Interviewer: This site on acetyl xylan esterase 1, from Bacteroides reticulotermitis JCM 10512, offers a strand's backbone and greasy helix surfaces bordered by charged residues. How does a 63-residue minibinder meet such mixed chemistry?

The target is: MDGKNVIVQGGSQGGALALITAGLDQRVTACVANHPALSDMAGYKAGRAGGYPHFFRNSVDMDSPAKLKTMAYYDVVNFAKQIQADTFITWGFNDDVCPPTTSYIVYNALNCPKEALITPINEHWTSSDTEYGHLLWIKKHLK

The starting binder is: LEKTTPDIALDPFLALKKMYEDNGIKASVSVDDDDIDDDDGISYYKRTYYLNGFIKLTVYQKN

Structure prediction before any mutation:
């Protein structure tokens, strides 16, 4: 980037969109994602919890090879591999909407400078203190 | 003046909107734009996309 600082941020489905945007467009210089959705969606077939949306694991018609291939194309893990932006991911240990394994797999797939905040008591939410910390991190990247 | 940064996230956001519509779920979009000049000397543009009032994606760009 020619001196431009561009940051994307979101939570849950918005977190998925932030990571996808950062993976698709190298003008993004930093990315913040909270408990991203659309991550490791087929994980249930490998004995993991699997990411939101969860209806895949309860539906026979979503197990077809064609649907599994489509799911993989939209999976955040594949976009995460492309991210060059500095990336901060936050997730809660007690999150059963976007289970911690799904955020960890996204984090592990990142090839960029990366940070994680794992919150021991949180479910599918972030505290105001964490959100303020994200704003400070974003402002550091806007300098 | 030109404001090119907010469009960087538009295509992924619209793809999610289309997925909702293709599944019969009403998809209502709103957008907030702000120019921010904080007392700490950091000046930036901020665009927040909302889908159905709760799915939120924010783009920040240094001015």
């Amino acid at each position: 980037m020619d001196g431009k600082n561009v940051i994307v941020q979101g939570g849950s489905q918005g977190g998925a969109l932030a990571l996808i945007t950062a993976g698709l467009d190298q003008r993004v210089t930093a990315c913040v994602a909270n408990h991203p959705a659309l991550s490791d969606m087929a994980g249930y077939k490998a004995g993991r919890a699997g990411g939101y949306p969860h209806f895949f694991r309860n539906s026979v018609d979503m197990d077809s090879p064609a649907k599994l291939k489509t799911m993989a194309y939209y999976d955040v893990v594949n976009f995460a591999k492309q991210i060059q932006a500095d990336t901060f991911i936050t997730w809660g240990f007690n999150d059963d909407v976007c289970p911690p394994t799904t955020s960890y797999i996204v984090y592990n797939a990142l090839n960029c400078p990366k940070e994680a905040l794992i919150t021991p008591i949180n479910e599918h939410w972030t505290s105001s203190d964490t959100e303020y910390g994200h704003l400070l991190w974003i402002k550091k990247h806007l300098k | 003046l030109e404001k090119t940064t907010p469009d960087i996230a538009l295509d992924p956001f619209l793809a999610l909107k289309k997925m909702y519509e293709d599944n019969g779920i009403k998809a209502s979009v709103s957008v907030d734009d702000d120019d921010i000049d904080d007392d700490d000397g950091i000046s930036y543009y901020k665009r927040t996309y909302y889908l159905n009032g709760f799915i939120k994606l924010t783009v920040y760009q240094k001015n």

Designer: Its third strand pairs with target N5, I7 and Q9, its helix covers target L17, I20 and T21, and its D38 and D40 form salt bridges with target K139. Every structure and outcome here is a computed prediction, untested by experiment.

Interviewer: What happens with I8D and Y20T in the binder's helix, plus Y60F and K62H in its third strand?

Designer: That variant ranks far lower than the start, with no reliable placement on the target. I8 originally lies against target V6, D25, R27 and V28, so an acid there may clash with D25. Y20 and Y60 also give up the side chains that hydrogen-bond to target Q13 and Q9. Any of these could matter.

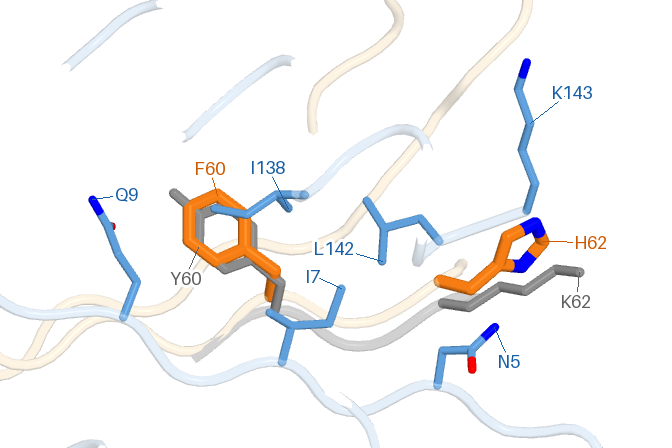
Y60F and K62H beside target N5, I7, Q9 and L142, with old side chains gray, new ones orange and target residues blue. The close-ups each come from a single predicted structure, whose polar contacts are dashed; only those that persist from model to model count as bonds in the text.

Interviewer: And A15D, I42L, Y60M and Q61P?

Designer: This also ranks far below the start, and its position is uncertain. Y60 loses the ring that covers target I7, I138 and L142. Proline lacks a backbone NH and could distort the pairing strand, though the substitutions can't be separated.

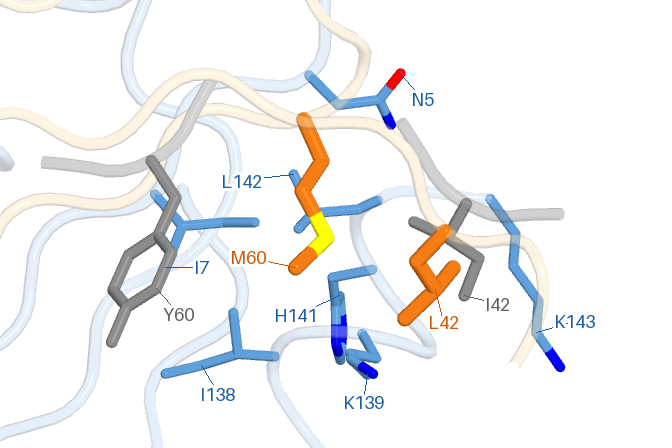
Y60M and I42L near target I7, K139 and L142, with the variant laid onto the earlier pose.

Interviewer: How about A9F and L16D, both in the helix?

Designer: They rank lower. F9 reaches target V6, but binder T5 loses that contact and I8 leaves target V28. D16 still touches target L17, putting a charge where leucine met leucine, which is probably unfavorable.

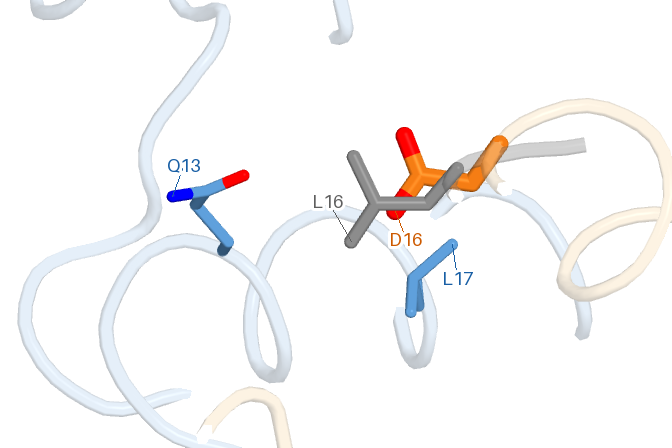
L16D with target Q13 and L17.

Interviewer: What if the substitutions stay hydrophobic, as in I8L, A9V, L16M and L57M?

Designer: The variant ranks lower. L8 keeps only target D25 from isoleucine's patch, and binder T5 leaves target V6. Both methionines hold their predecessors' contacts, so I suspect the looser start of the helix.

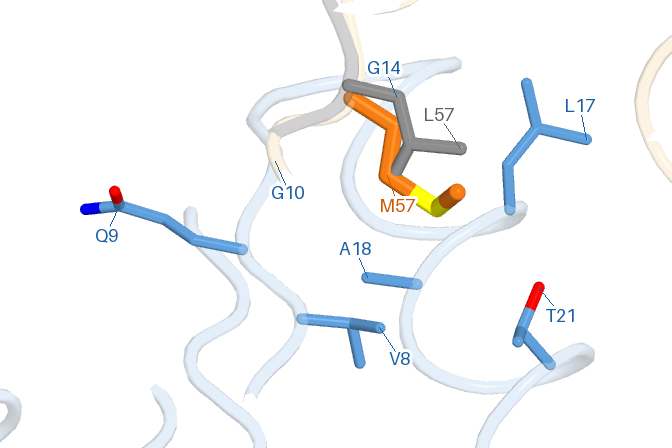
L57M near target L17 and A18.

Interviewer: What do P12V and F13I do in the helix?

Designer: Together they rank far higher, giving a new best design so far. P12 touched target I20 and T21, whereas V12 meets L17 and I20, and I13 keeps phenylalanine's contact with L17. Binder T5 gains a hydrogen bond to target D25, and Q61 reaches target V6. Removing proline may steady the helix while aliphatic side chains fit around L17, but neither substitution appears alone.

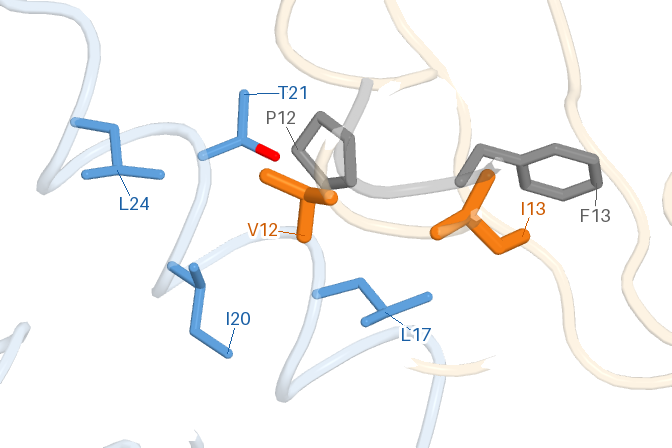
P12V and F13I with target L17, I20, T21 and L24.

Interviewer: With those carried forward, what about T5L and Y60E?

Designer: The pair ranks lower. Leucine cannot make threonine's hydrogen bond to target D25, and it leaves V6 too. E60 keeps the strand pairing and the bond to target Q9, but no longer covers I7, I138 or L142. Either loss could explain it.

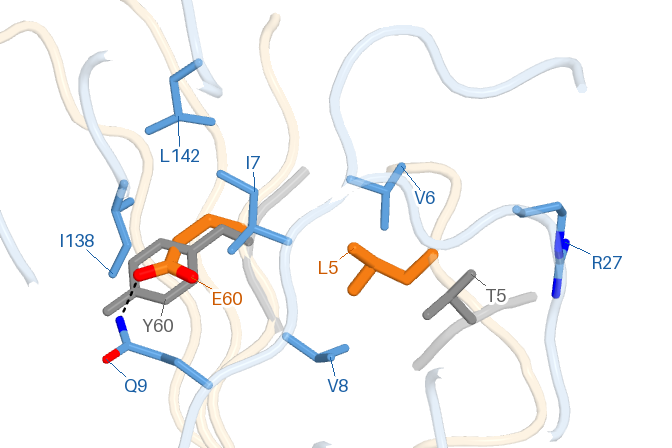
Y60E and T5L with target V6, I7, R27, I138 and L142.

Interviewer: And T4V, A15E, I55E and Y60H?

Designer: Again the ranking is lower. H60 preserves most of tyrosine's contacts but misses target L142. E15 hydrogen-bonds to target Y74, E55 to the backbone of target Q13, and V4 drifts from target R27. The new polar contacts may not repay the cost of taking acids out of water.

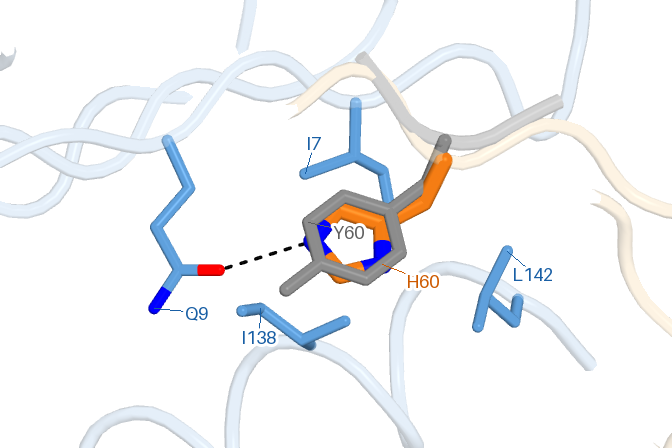
Y60H with target I7, Q9, I138 and L142.

Interviewer: How do K3L, M19Q, D22K and K56L fare?

Designer: Far lower than the best design so far. L3 keeps its backbone bond to target R27, and position 22 stays clear of the target. Q19 loses methionine's contact with target F56 and Y74. L56 settles against target Q13, G14 and L17, where lysine only grazed the surface, and may displace binder I55, which leaves Q13.

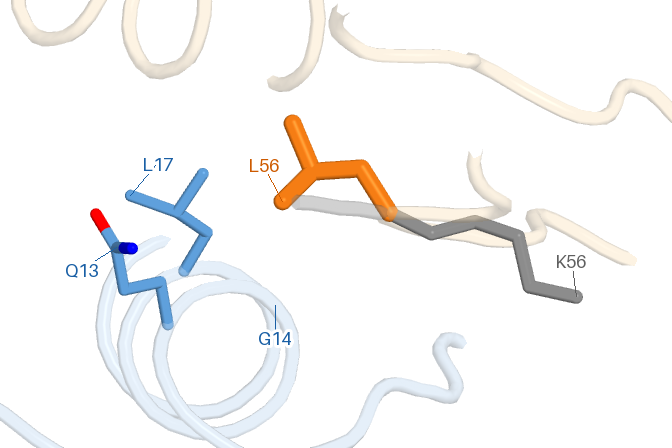
K56L with target Q13, G14 and L17.

Interviewer: What about L57M and T58L, neighbors on the third strand?

Designer: The ranking holds about level, so neither is kept. M57 covers target L17 and A18 as leucine does. L58 adds side-chain contact with target Q9 and retains the backbone bond, which needs no particular side chain.

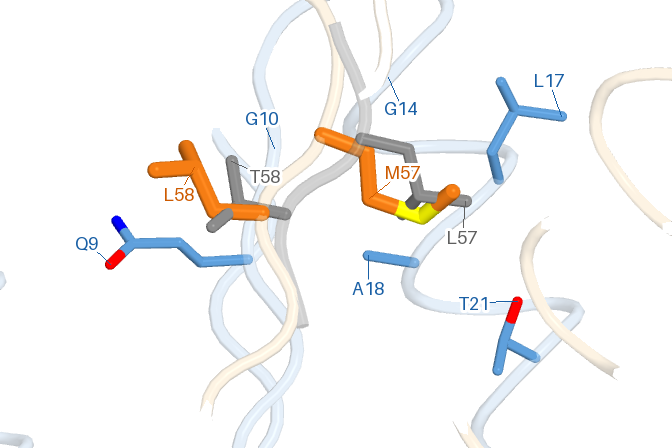
L57M and T58L with target Q9, L17 and A18.

Interviewer: And L1M, V12I, L57I and T58I?

Designer: That ranks far lower, and the binder sits differently. I12 moves from target L17 and I20 to D25, I57 moves from L17 and A18 to V8, and I58 pairs with target I7 instead of Q9. Position 1 stays uninvolved. The strand has slipped, perhaps because isoleucine, branched near the backbone, fits the old arrangement poorly.

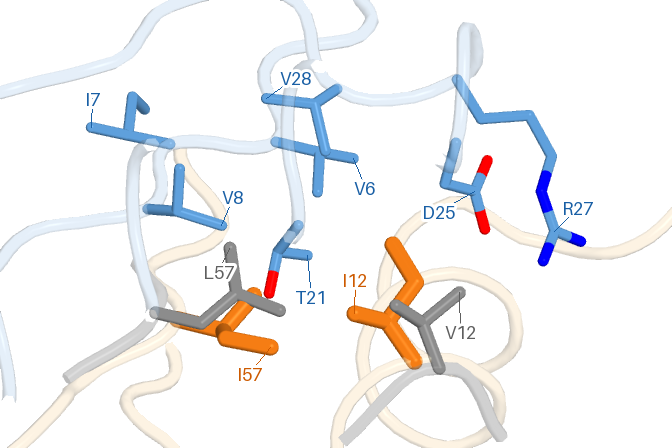
V12I and L57I near target V8 and D25, with the old binder laid onto the new pose.

Interviewer: What comes of P6F, D34E, I42L and F54E?

Designer: This variant ranks higher and becomes the best design so far. In the second strand, L42 adds target K139 to isoleucine's contacts with L142 and K143, plausibly using the lysines' greasy stems. The other positions have no steady target contact, so they may act through the binder's fold. I42L also appeared in a variant that ranked far lower, and it can't take sole credit here.

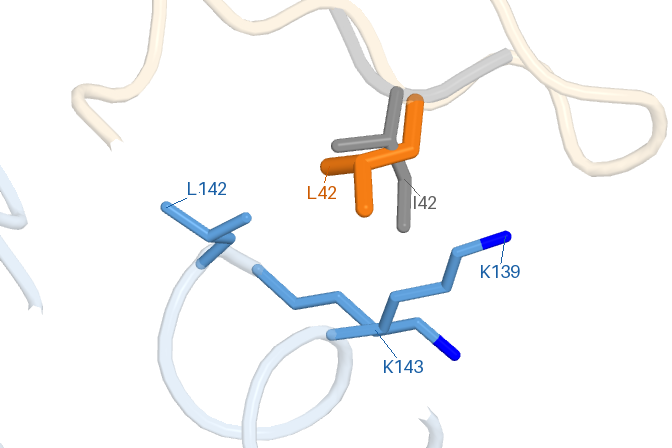
I42L with target K139, L142 and K143.

Interviewer: Building on that, what do I25T and V59L do?

Designer: They rank about the same and aren't retained. Position 25 is in a loop without target contact. L59 touches target V6 as well as valine's partner V8, but binder K62 loses its pairing with target N5, and L42 leaves K143. Gain and loss may cancel.

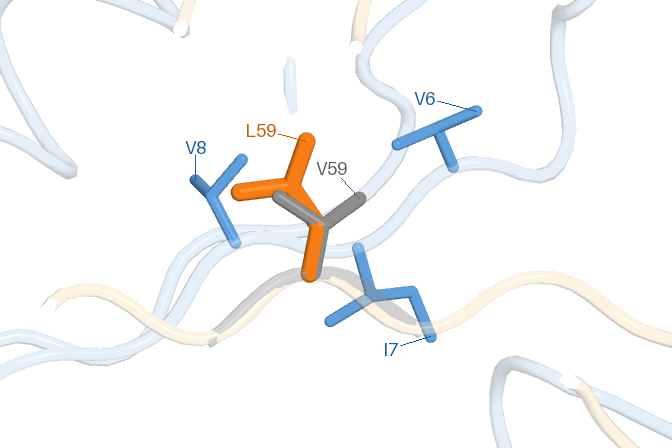
V59L with target V6, I7 and V8.

Interviewer: What about I8W, M19A, L42D and K62I?

Designer: The result ranks far lower. D42 forms salt bridges with target K139 and K143 but gives up L142, as do binder Y60 and the new I62. W8 keeps isoleucine's partners, target L24 and D25, while A19 loses a faint contact. Exposed salt bridges may be a poor exchange for covering L142.

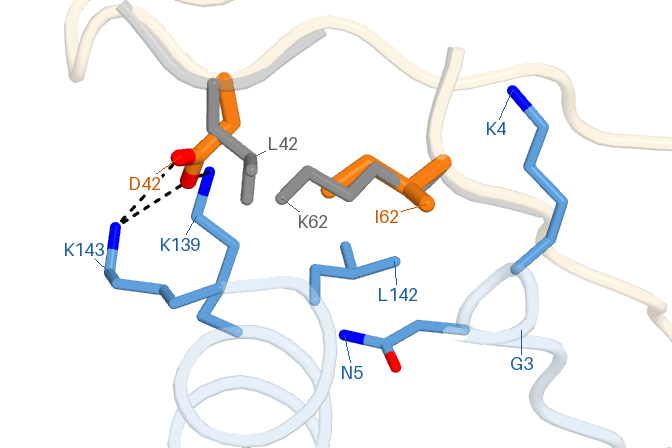
K62I and L42D with target N5, K139, L142 and K143.

Interviewer: And E2W, T4H, I8Y and I55S?

Designer: They rank lower. W2 leans on target R27, H4 stays peripheral, and Y8 still meets target L24 and D25. The clearest loss is at 55, where serine doesn't reach target Q13, although a ring at 8 might also fit less well.

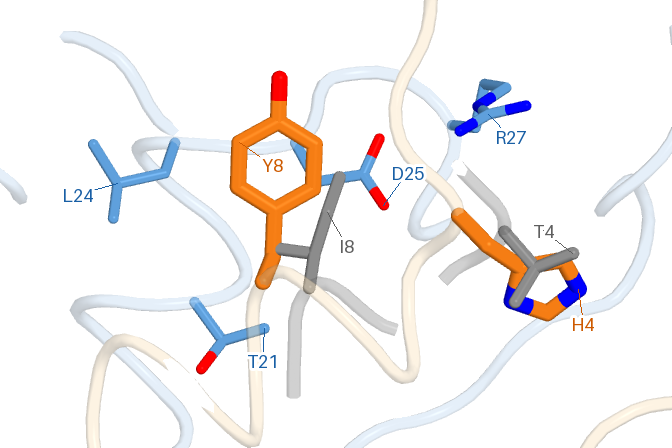
I8Y and T4H with target L24, D25 and R27.

Interviewer: How do L57F and K62R compare?

Designer: There is little change in rank, so the best design so far stands. F57 keeps target L17 and A18 and adds G14, whose lack of a side chain presumably leaves room. R62 retains lysine's backbone bond to target N5 and its contact with L142.

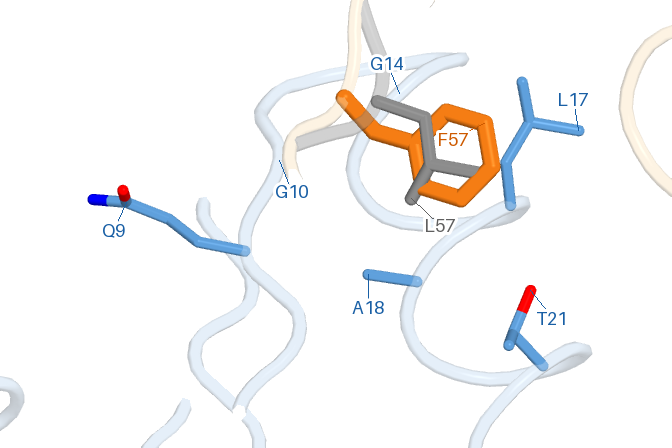
L57F with target G14, L17 and A18.

Interviewer: What happens with I8V, I13A, K56F and L57I?

Designer: These rank far lower. V8 loses target L24, A13 only brushes L17, and I57 loses A18. F56 gains target G14 and L17, but apparently doesn't make up for the thinner hydrophobic cover elsewhere.

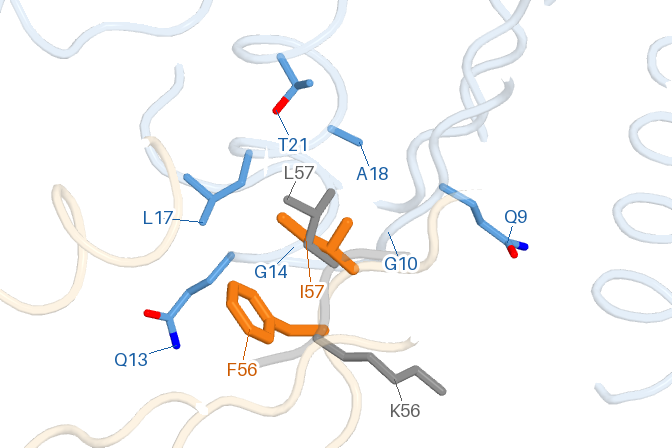
L57I and K56F with target G14, L17 and A18.

Interviewer: And Y44W, I55Y, L57F and Y60L?

Designer: The ranking is about even, and none is kept. L60 retains only its backbone bond to target I7, while W44 reaches target N5, I7 and L142, perhaps covering for the missing tyrosine. Y55 trades contact with target Q13 for a bond to Q9's backbone, and F57 again adds G14. So Y60 seems replaceable in this company.

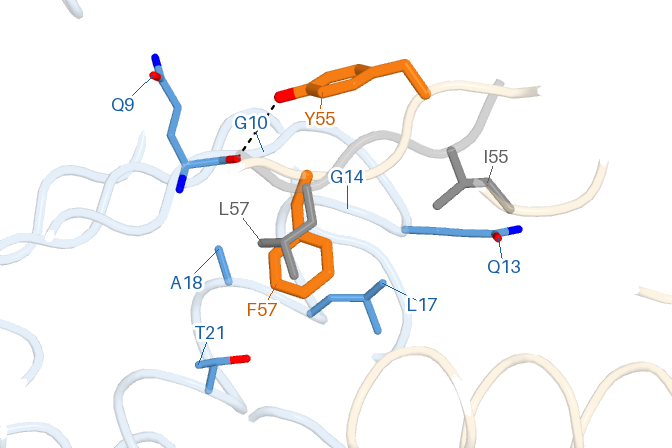
L57F and I55Y with target Q9, Q13, G14, L17 and A18.

Interviewer: Which design comes out best overall?

Designer: The one combining P12V and F13I with P6F, D34E, I42L and F54E. It ranks far higher than the start, and its predicted interface is confident.

Its sequence is: LEKTTFDIALDVILALKKMYEDNGIKASVSVDDEDIDDDDGLSYYKRTYYLNGEIKLTVYQKN

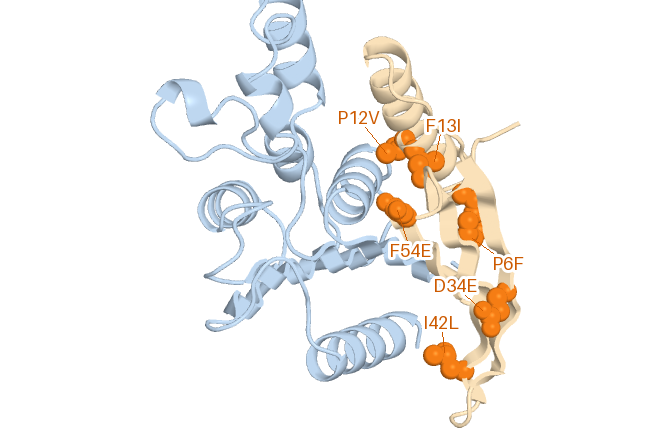
The final complex, with the target pale blue, the binder pale orange and side chains that differ from the start as orange spheres.

Interviewer: What does this target want from a binder?

Designer: The predictions favor a strand whose positions 58, 60 and 62 pair with target Q9, I7 and N5, alongside hydrophobic cover in two places. Around target L17, that means binder V12, I13 and L16, with leucine, methionine or phenylalanine at 57. Around target L142, it means L42 and aromatic bulk, from Y44 and Y60 or possibly a tryptophan at 44. At the edges, the best design has I8 against target L24, T5 bonding to D25, Y20 and I55 meeting Q13, and D38 pairing with K139.

The predictions argue against acids at 8, 16, 42 or 60, proline in the pairing strand, isoleucine at 57, a greasy residue at 56 and a small one at 13. Those cautions come from combined substitutions, so each is an inference. Extra contacts often bring no gain in rank, and the safer course appears to be keeping the strand in register and both greasy patches covered.